Scientist: The target is a PilZ domain-containing protein from Thiotrichaceae: MENEYPPRPPRKELLFYLNILDEKTHEPLGHLVNLSNEGMMIIITDKLSAFQKGQVKNVSLQLPDFDEFTKKFINLQVEIRWMKPDINPTLYRIGCYFVEINSDDLPIIKQVQDVLGF

The starting nanobody, numbered sequentially along its chain, is: QVQLVESGGGLVQAGGSLRLSCAASGSTFGILLTGWYRQAPGKQRELVATISPRDKTLYADSVKGRFTISRDNAKNTVYLQMNSLKPEDTAVYYCRHAMLAGSGKIEYWGQGTQVTVSS

Predicted starting complex, target first:
């Protein structure tokens, strides 16, 4: 069944603003679209060649700019597990697992999940 | 645009209770965090309690066990139940709603409600 009519505006566009950055260069890589205790999904518009299955990357996750968050970013080491097109064909989704999480950062990841509804 | 109106403040004796309400009018679409702040004369505004979209709560250490934040989504209202009030709880209490927008945030604040706790 393909009856997804009418399409509603994606709620994720309103939440689609936490940046994922290269940890070293701080260059934007993409945006967070899902988060769990074990990994994350990001969306990118270009630079698909910067991602390769099995690659380990050091990235920074932007945190919401609320008083409840005392840091602006947390640093994560992730392994790229899969890459696939989004339903919008100009976008790609990248699935990552965390290689290691600092013990101080796990509560922050849980807090982001609670605030953003992941 | 959201407008917030606090109510429920007043004068109360130490050991007493008050319930503050924060009624939101306008669209609350996209609001992620709702909280209560307070500001005593000559002091900086401080976070008292927050509630997340999944009803996870956070309290300042000075109010844990005495204050409870809750939400009634049908009424677009957030409450702060304040029990075992102390003179040091005297302040103007502000409600804040926050959402993410582009590269930053949008915050909506009420005008505040005075709570005075007499010894």
């Amino acid at each position: 069944m393909e009856n997804e009519y009418p399409p509603r505006p994606p709620r994720k566009e309103l939440l689609f603003y936490l940046n994922i950055l290269d940890e070293k260069t701080h260059e934007p890589l993409g945006h967070l679209v899902n988060l769990s205790n074990e990994g994350m999904m990001i969306i990118i518009t270009d630079k698909l060649s910067a991602f390769q299955k099995g690659q380990v990357k050091n990235v920074s996750l932007q945190l919401p700019d609320f008083d409840e968050f005392t840091k602006k970013f947390i640093n994560l080491q992730v392994e790229i597990r899969w890459m696939k097109p989004d339903i919008n064909p100009t976008l790609y989704r990248i699935g990552c697992y965390f290689v290691e999480i600092n013990s101080d950062d796990l509560p922050i990841i849980k807090q982001v999940q609670d605030v953003l509804g992941f | 645009q959201v407008q917030l109106v606090e109510s429920g403040g007043g004068l109360v004796q130490a050991g007493g209770s008050l319930r503050l309400s924060c009624a939101a009018s306008g669209s609350t679409f996209g609001i992620l965090l709702t909280g209560w702040y307070r500001q005593a004369p000559g002091k900086q505004r401080e976070l008292v309690a927050t509630i997340s979209p999944r009803d996870k709560t956070l309290y300042a250490d000075s109010v844990k066990g005495r204050f409870t934040i809750s939400r009634d989504n049908a009424k677009n209202t957030v409450y702060l139940q304040m029990n075992s009030l102390k003179p040091e709880d005297t302040a103007v209490y502000y409600c804040r709603h926050a959402m993410l927008a582009g590269s930053g945030k949008i915050e909506y604040w009420g005008q505040g409600t005075q709570v005075t706790v007499s010894s």

Colleague: Every structure and effect on binding here comes from computation rather than measurement.

Scientist: Estimate whether L32I+L33Y+S52G improves, impairs or maintains binding.

Colleague: It likely impairs it severely. The binder's Leu32 and Leu33 rest against the target's hydrophobic Phe66 and Val115, Leu33 also meets target Glu68, and Ser52 grazes target Asp114. The variant has no reliable pose. Tyrosine may crowd that patch, but the replacements can't be judged separately.

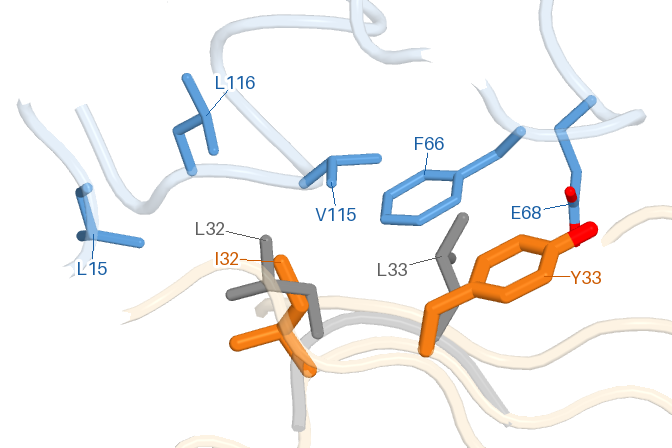
L32I+L33Y overlaid on the earlier pose, with old side chains gray, new ones orange, and target residues including Phe66, Glu68 and Val115 blue. Dashes in these pictures mark polar contacts in a single prediction; the discussion ignores those that don't recur across predictions.

Scientist: Should I worry that F29Y+R54M+L100S might wreck binding?

Colleague: Yes, binding is predicted to worsen sharply. In the current lead, Phe29 lies against target Arg11, Arg54 hydrogen-bonds to the backbone of target Gly117 and Phe118, and Leu100 contacts target Tyr17, Pro64 and Phe66. Methionine lacks arginine's hydrogen-bond donors and serine lacks leucine's hydrophobic bulk, so either could contribute.

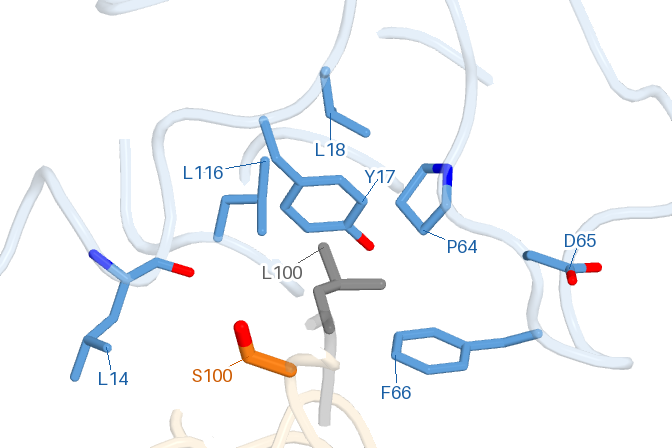
L100S overlaid on the earlier pose, near target Tyr17, Pro64 and Phe66.

Scientist: Any binding benefit from F29Y alone?

Colleague: None, it's a large predicted liability here. It only adds a hydroxyl to the ring beside target Arg11, yet the binder can no longer be placed with confidence. The contacts don't explain why.

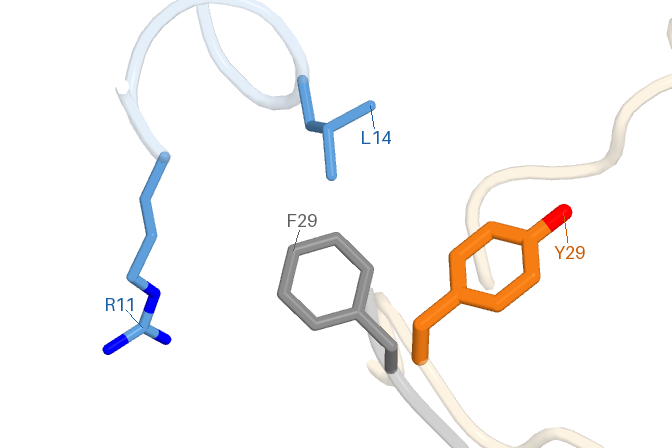
F29Y overlaid on the earlier pose, near target Arg11 and Leu14.

Scientist: Is F29Q+P53Q+R96T+G104D predicted to improve on the current lead?

Colleague: No, it falls far behind, with no dependable pose. It removes the binder's Phe29 ring, Pro53 against target Val115, and Arg96, which forms a salt bridge with target Glu68. It also puts an acid where glycine skims target Tyr17. Losing the charge pair is one plausible cause.

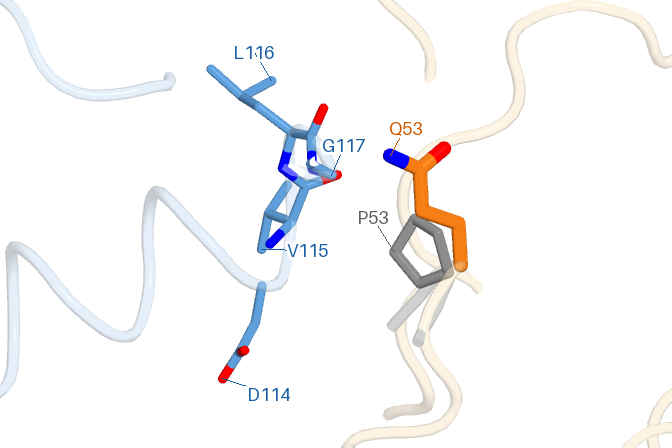
P53Q overlaid on the earlier pose, near target Asp114 and Val115.

Scientist: Does R54F+R96V+L100K favour binding or disfavour it?

Colleague: It strongly disfavours it in the prediction. Phenylalanine and valine can't reproduce the arginines' polar bonds to the target's terminal backbone and Glu68, while lysine brings charge beside target Tyr17 and Phe66. Any of these could be responsible.

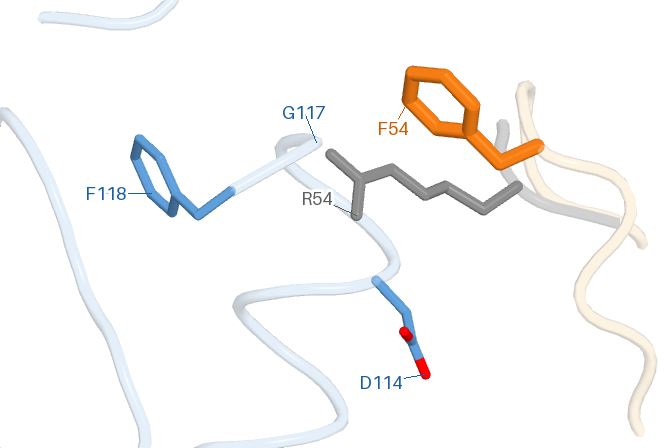
R54F overlaid on the earlier pose, near target Asp114, Gly117 and Phe118.

Scientist: Describe the predicted binding consequence of T28I.

Colleague: Decline, and a steep one. The binder's Thr28, in CDR1, has no persistent target contact and the variant's placement is uncertain, so the contacts offer no explanation.

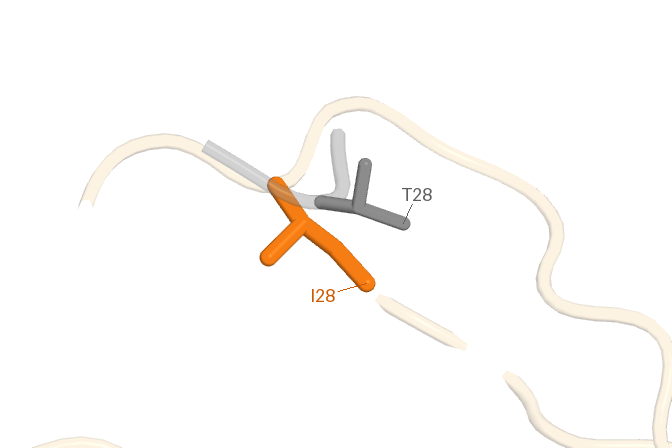
T28I overlaid on the earlier pose, with no target residue close enough to draw.

Scientist: Estimate what L32V+R54L+L58Y+S103K does to binding.

Colleague: It likely impairs it greatly. Valine shortens the reach toward target Phe66 and Val115, leucine can't make arginine's hydrogen bonds, and tyrosine adds bulk beside target Glu68. The binder's Ser103 has no regular partner to lose. No single replacement can be blamed.

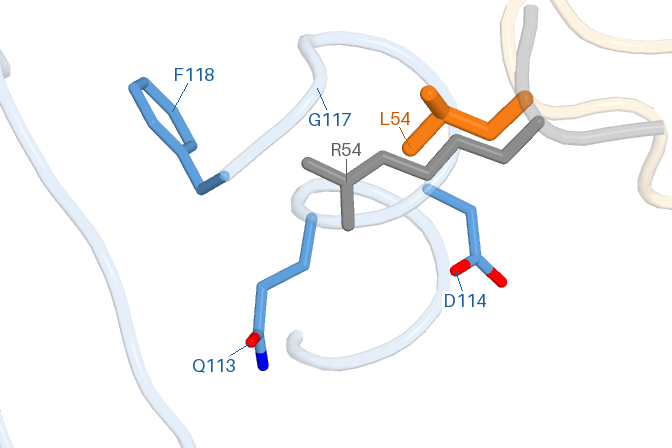
R54L overlaid on the earlier pose, near target Asp114, Gly117 and Phe118.

Scientist: Should I worry that T34Q might wreck binding?

Colleague: No, it's predicted to enhance it, and this becomes the current lead. Neither residue at this CDR1 position steadily touches the target, so the effect may be indirect. In the new lead's model, binder Thr50 hydrogen-bonds to target Glu68, and binder Phe29 has no lasting contact.

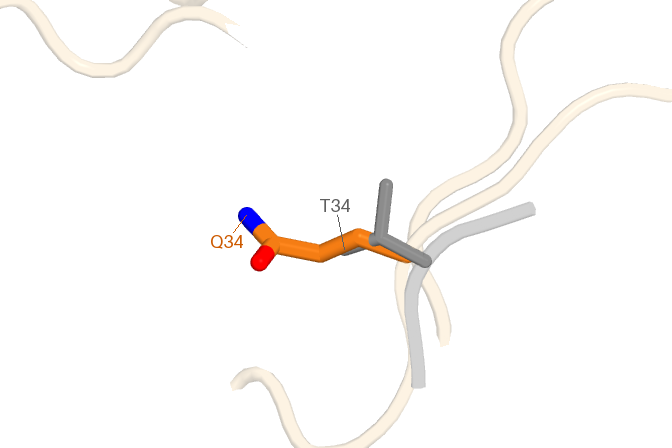
T34Q, with no target residue close enough to draw.

Scientist: Any binding benefit from F29V+T50Y+L100F?

Colleague: None, it's a major predicted liability, leaving no trustworthy pose. Binder position 29 has little contact to lose, but tyrosine may be too large to keep threonine's bond to target Glu68. Phenylalanine may also fit less well than leucine among target Tyr17, Pro64 and Phe66.

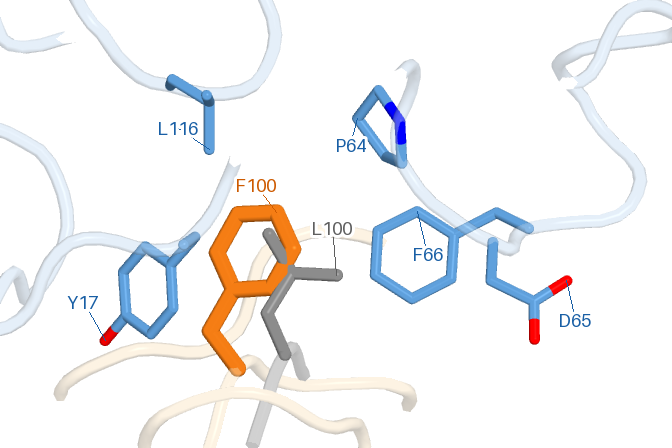
L100F overlaid on the earlier pose, near target Tyr17, Pro64 and Phe66.

Scientist: Is L32I+L33H+L58Q+K105H predicted to improve on the current lead?

Colleague: No, it's a long step backward. It alters both leucines covering target Phe66 and Val115, plus binder Leu58, which only brushes target Gln111. The binder's Lys105 hydrogen-bonds to the backbone of target Asp65 and lies along Phe66. Histidine may be too polar at 33 or too short at 105, though neither is isolated.

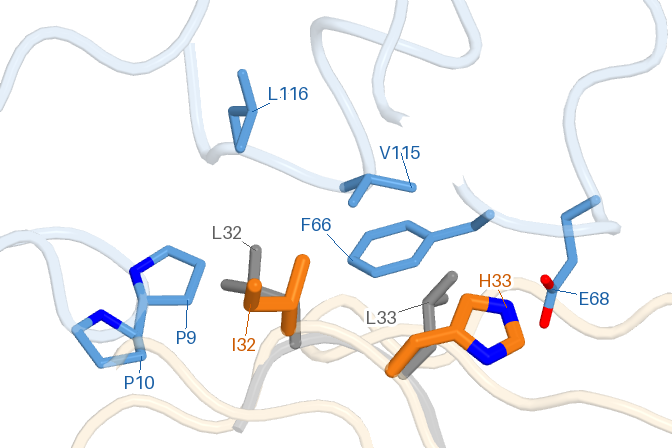
L32I+L33H overlaid on the earlier pose, near target Phe66, Glu68 and Val115.

Scientist: Does L32Y favour binding or disfavour it?

Colleague: It's predicted to disfavour it heavily. Leucine fits against target Phe66 and Val115, whereas tyrosine yields no convincing pose. I infer that this spot suits a compact aliphatic side chain better than a large ring with a polar tip.

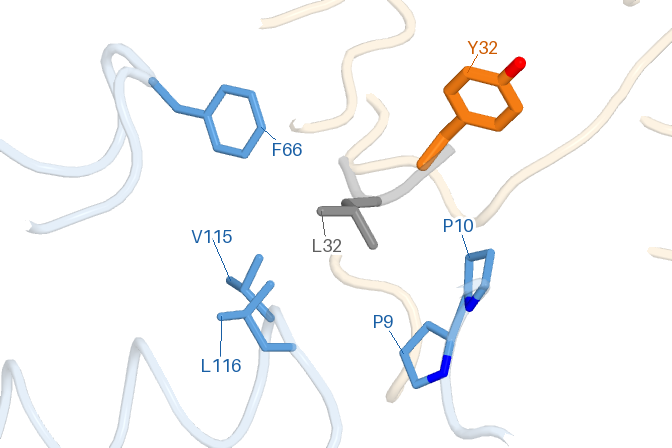
L32Y overlaid on the earlier pose, near target Phe66 and Val115.

Scientist: Describe the predicted binding consequence of F29Y+P53S+K56S.

Colleague: Improvement, and all three carry forward. The binder's Tyr29 meets target Pro9, Ser53 only skims target Asp114 and Val115, and Ser56 keeps lysine's contact with Asp114. Binder Gly102 gains a backbone-to-backbone hydrogen bond with target Leu15. Binder Ser52 trades a hydrogen bond to target Asp114 for contact with Val115, and binder Leu100 moves from target Tyr17 to Phe16. Since F29Y alone hurts the starting design, its effect seems to depend on the surrounding sequence.

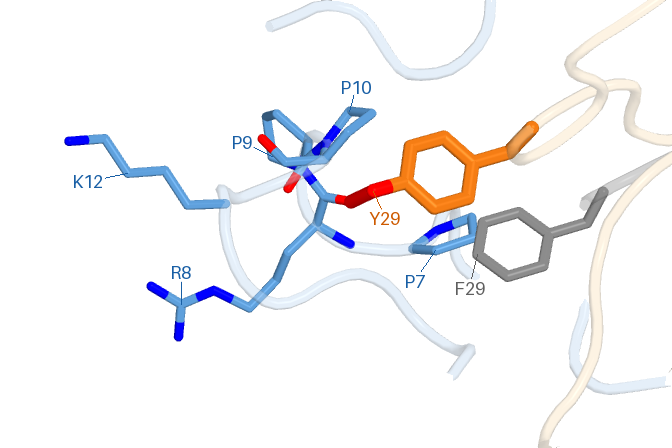
F29Y near target Pro7, Arg8, Pro9 and Pro10.

Scientist: Estimate what L32I+S52T+M99R+S103P does to binding.

Colleague: It likely improves it, giving a new current lead. Where methionine merely grazes target Phe66, binder Arg99 forms a salt bridge with target Glu13. Binder Thr52 contacts target Asp114 as well as Val115, binder Ile32 keeps Phe66 but leaves Val115, and binder Pro103, like serine, hardly reaches target Tyr17.

The pose shifts too. Binder Leu47 gains target Asp67, Ser56 hydrogen-bonds to target Asp114, and Leu100 regains target Tyr17 while losing Phe16 and Pro64. The backbone bond to target Leu15 disappears. The added charge pair may help, but the credit belongs to the group.

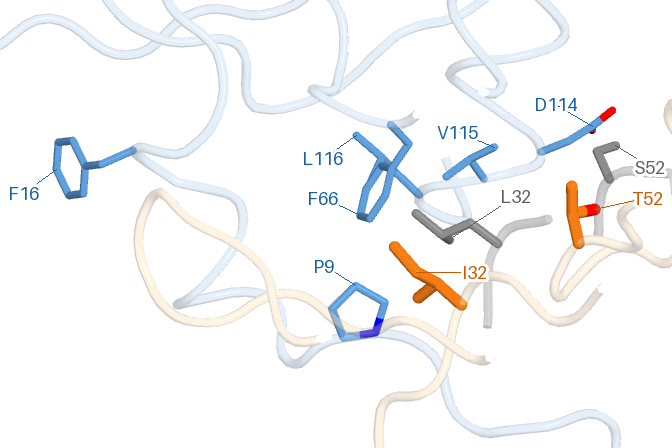
L32I+S52T near target Phe66, Asp114 and Val115.

Scientist: Should I worry that R54Y might wreck binding?

Colleague: Binding is predicted to worsen, yes. Tyrosine in this CDR2 position still touches target Gly117, but loses arginine's contact with target Asp114 and its hydrogen bonds to the Gly117 and Phe118 backbone. That suggests the target's chain end prefers a long, flexible hydrogen-bond donor.

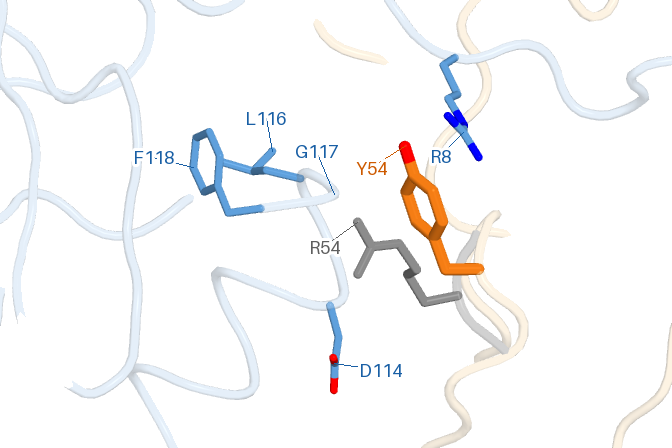
R54Y near target Asp114, Gly117 and Phe118.

Scientist: Any binding benefit from I31L?

Colleague: No predicted benefit and no harm, so the current lead keeps Ile31. Isoleucine makes no sustained contact and leucine just brushes target Pro7, consistent with a mild swap at the interface's edge.

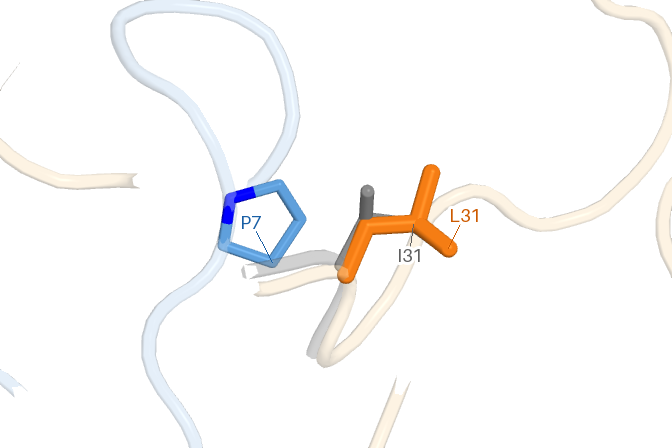
I31L near target Pro7.

Scientist: Is L100F alone predicted to improve on the current lead?

Colleague: No, it's a step backward. Leucine in this CDR3 position nestles against target Leu14, Tyr17 and Phe66. Phenylalanine keeps the first two but exchanges Phe66 for Pro9. Both side chains are hydrophobic, so shape probably matters, with branched leucine fitting better than a flat ring.

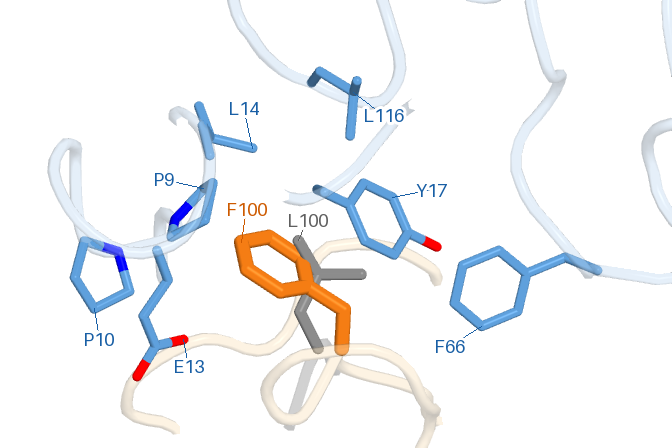
L100F near target Pro9, Leu14, Tyr17 and Phe66.

Scientist: Does S56H+G104N+E107D favour binding or disfavour it?

Colleague: It's predicted to disfavour it strongly, with no settled pose. The binder's Ser56 hydrogen-bonds to target Asp114, while its Gly104 and Glu107 only graze target Tyr17 and Phe66, respectively. Histidine might disrupt that bond, or losing glycine might strain CDR3, but this step can't separate the causes.

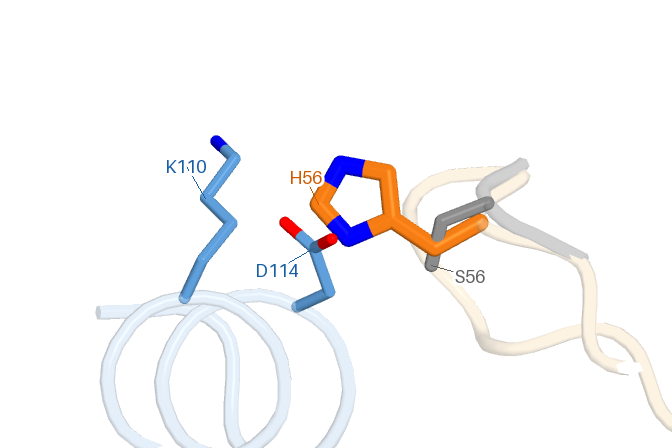
S56H overlaid on the earlier pose, near target Lys110 and Asp114.

Scientist: Which design comes out best overall?

Colleague: The one carrying F29Y+L32I+T34Q+S52T+P53S+K56S+M99R+S103P, which has a confidently modelled interface and is predicted to bind far better than the start: QVQLVESGGGLVQAGGSLRLSCAASGSTYGIILQGWYRQAPGKQRELVATITSRDSTLYADSVKGRFTISRDNAKNTVYLQMNSLKPEDTAVYYCRHARLAGPGKIEYWGQGTQVTVSS

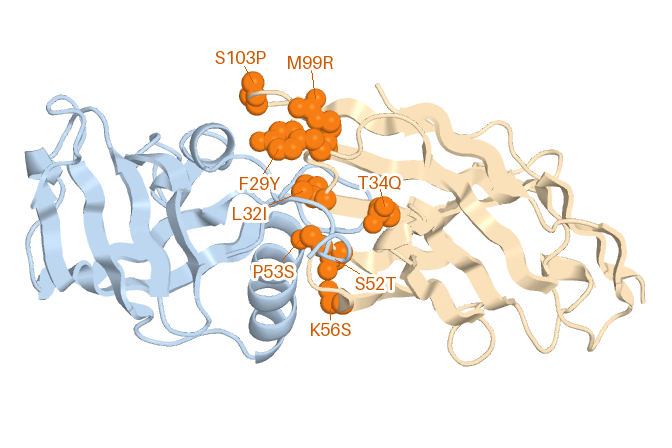
The whole final complex, with the target pale blue, the binder pale orange, and side chains that differ from the start as orange spheres.

Scientist: So what does this target want from a binder?

Colleague: The predictions favour aliphatic side chains around target Phe66, supplied by the binder's Ile32, Leu33, Ala98 and Leu100. Around that core, they favour partners for the target's acids: binder Arg96 and Thr50 for Glu68, Arg99 for Glu13, framework Tyr37 and Leu47 for Asp67, and small, polar Thr52 and Ser56 for Asp114. Long donors, binder Arg54 and Lys105, reach the target's backbone. Most of these roles rest on modelled contacts or grouped replacements, while binder Gln34 helps as a single replacement without any steady contact.

The clearest predicted warnings are against aromatic rings at binder positions 32, 54 and 100, and against isoleucine at 28, even though the threonine there makes no lasting contact with the target.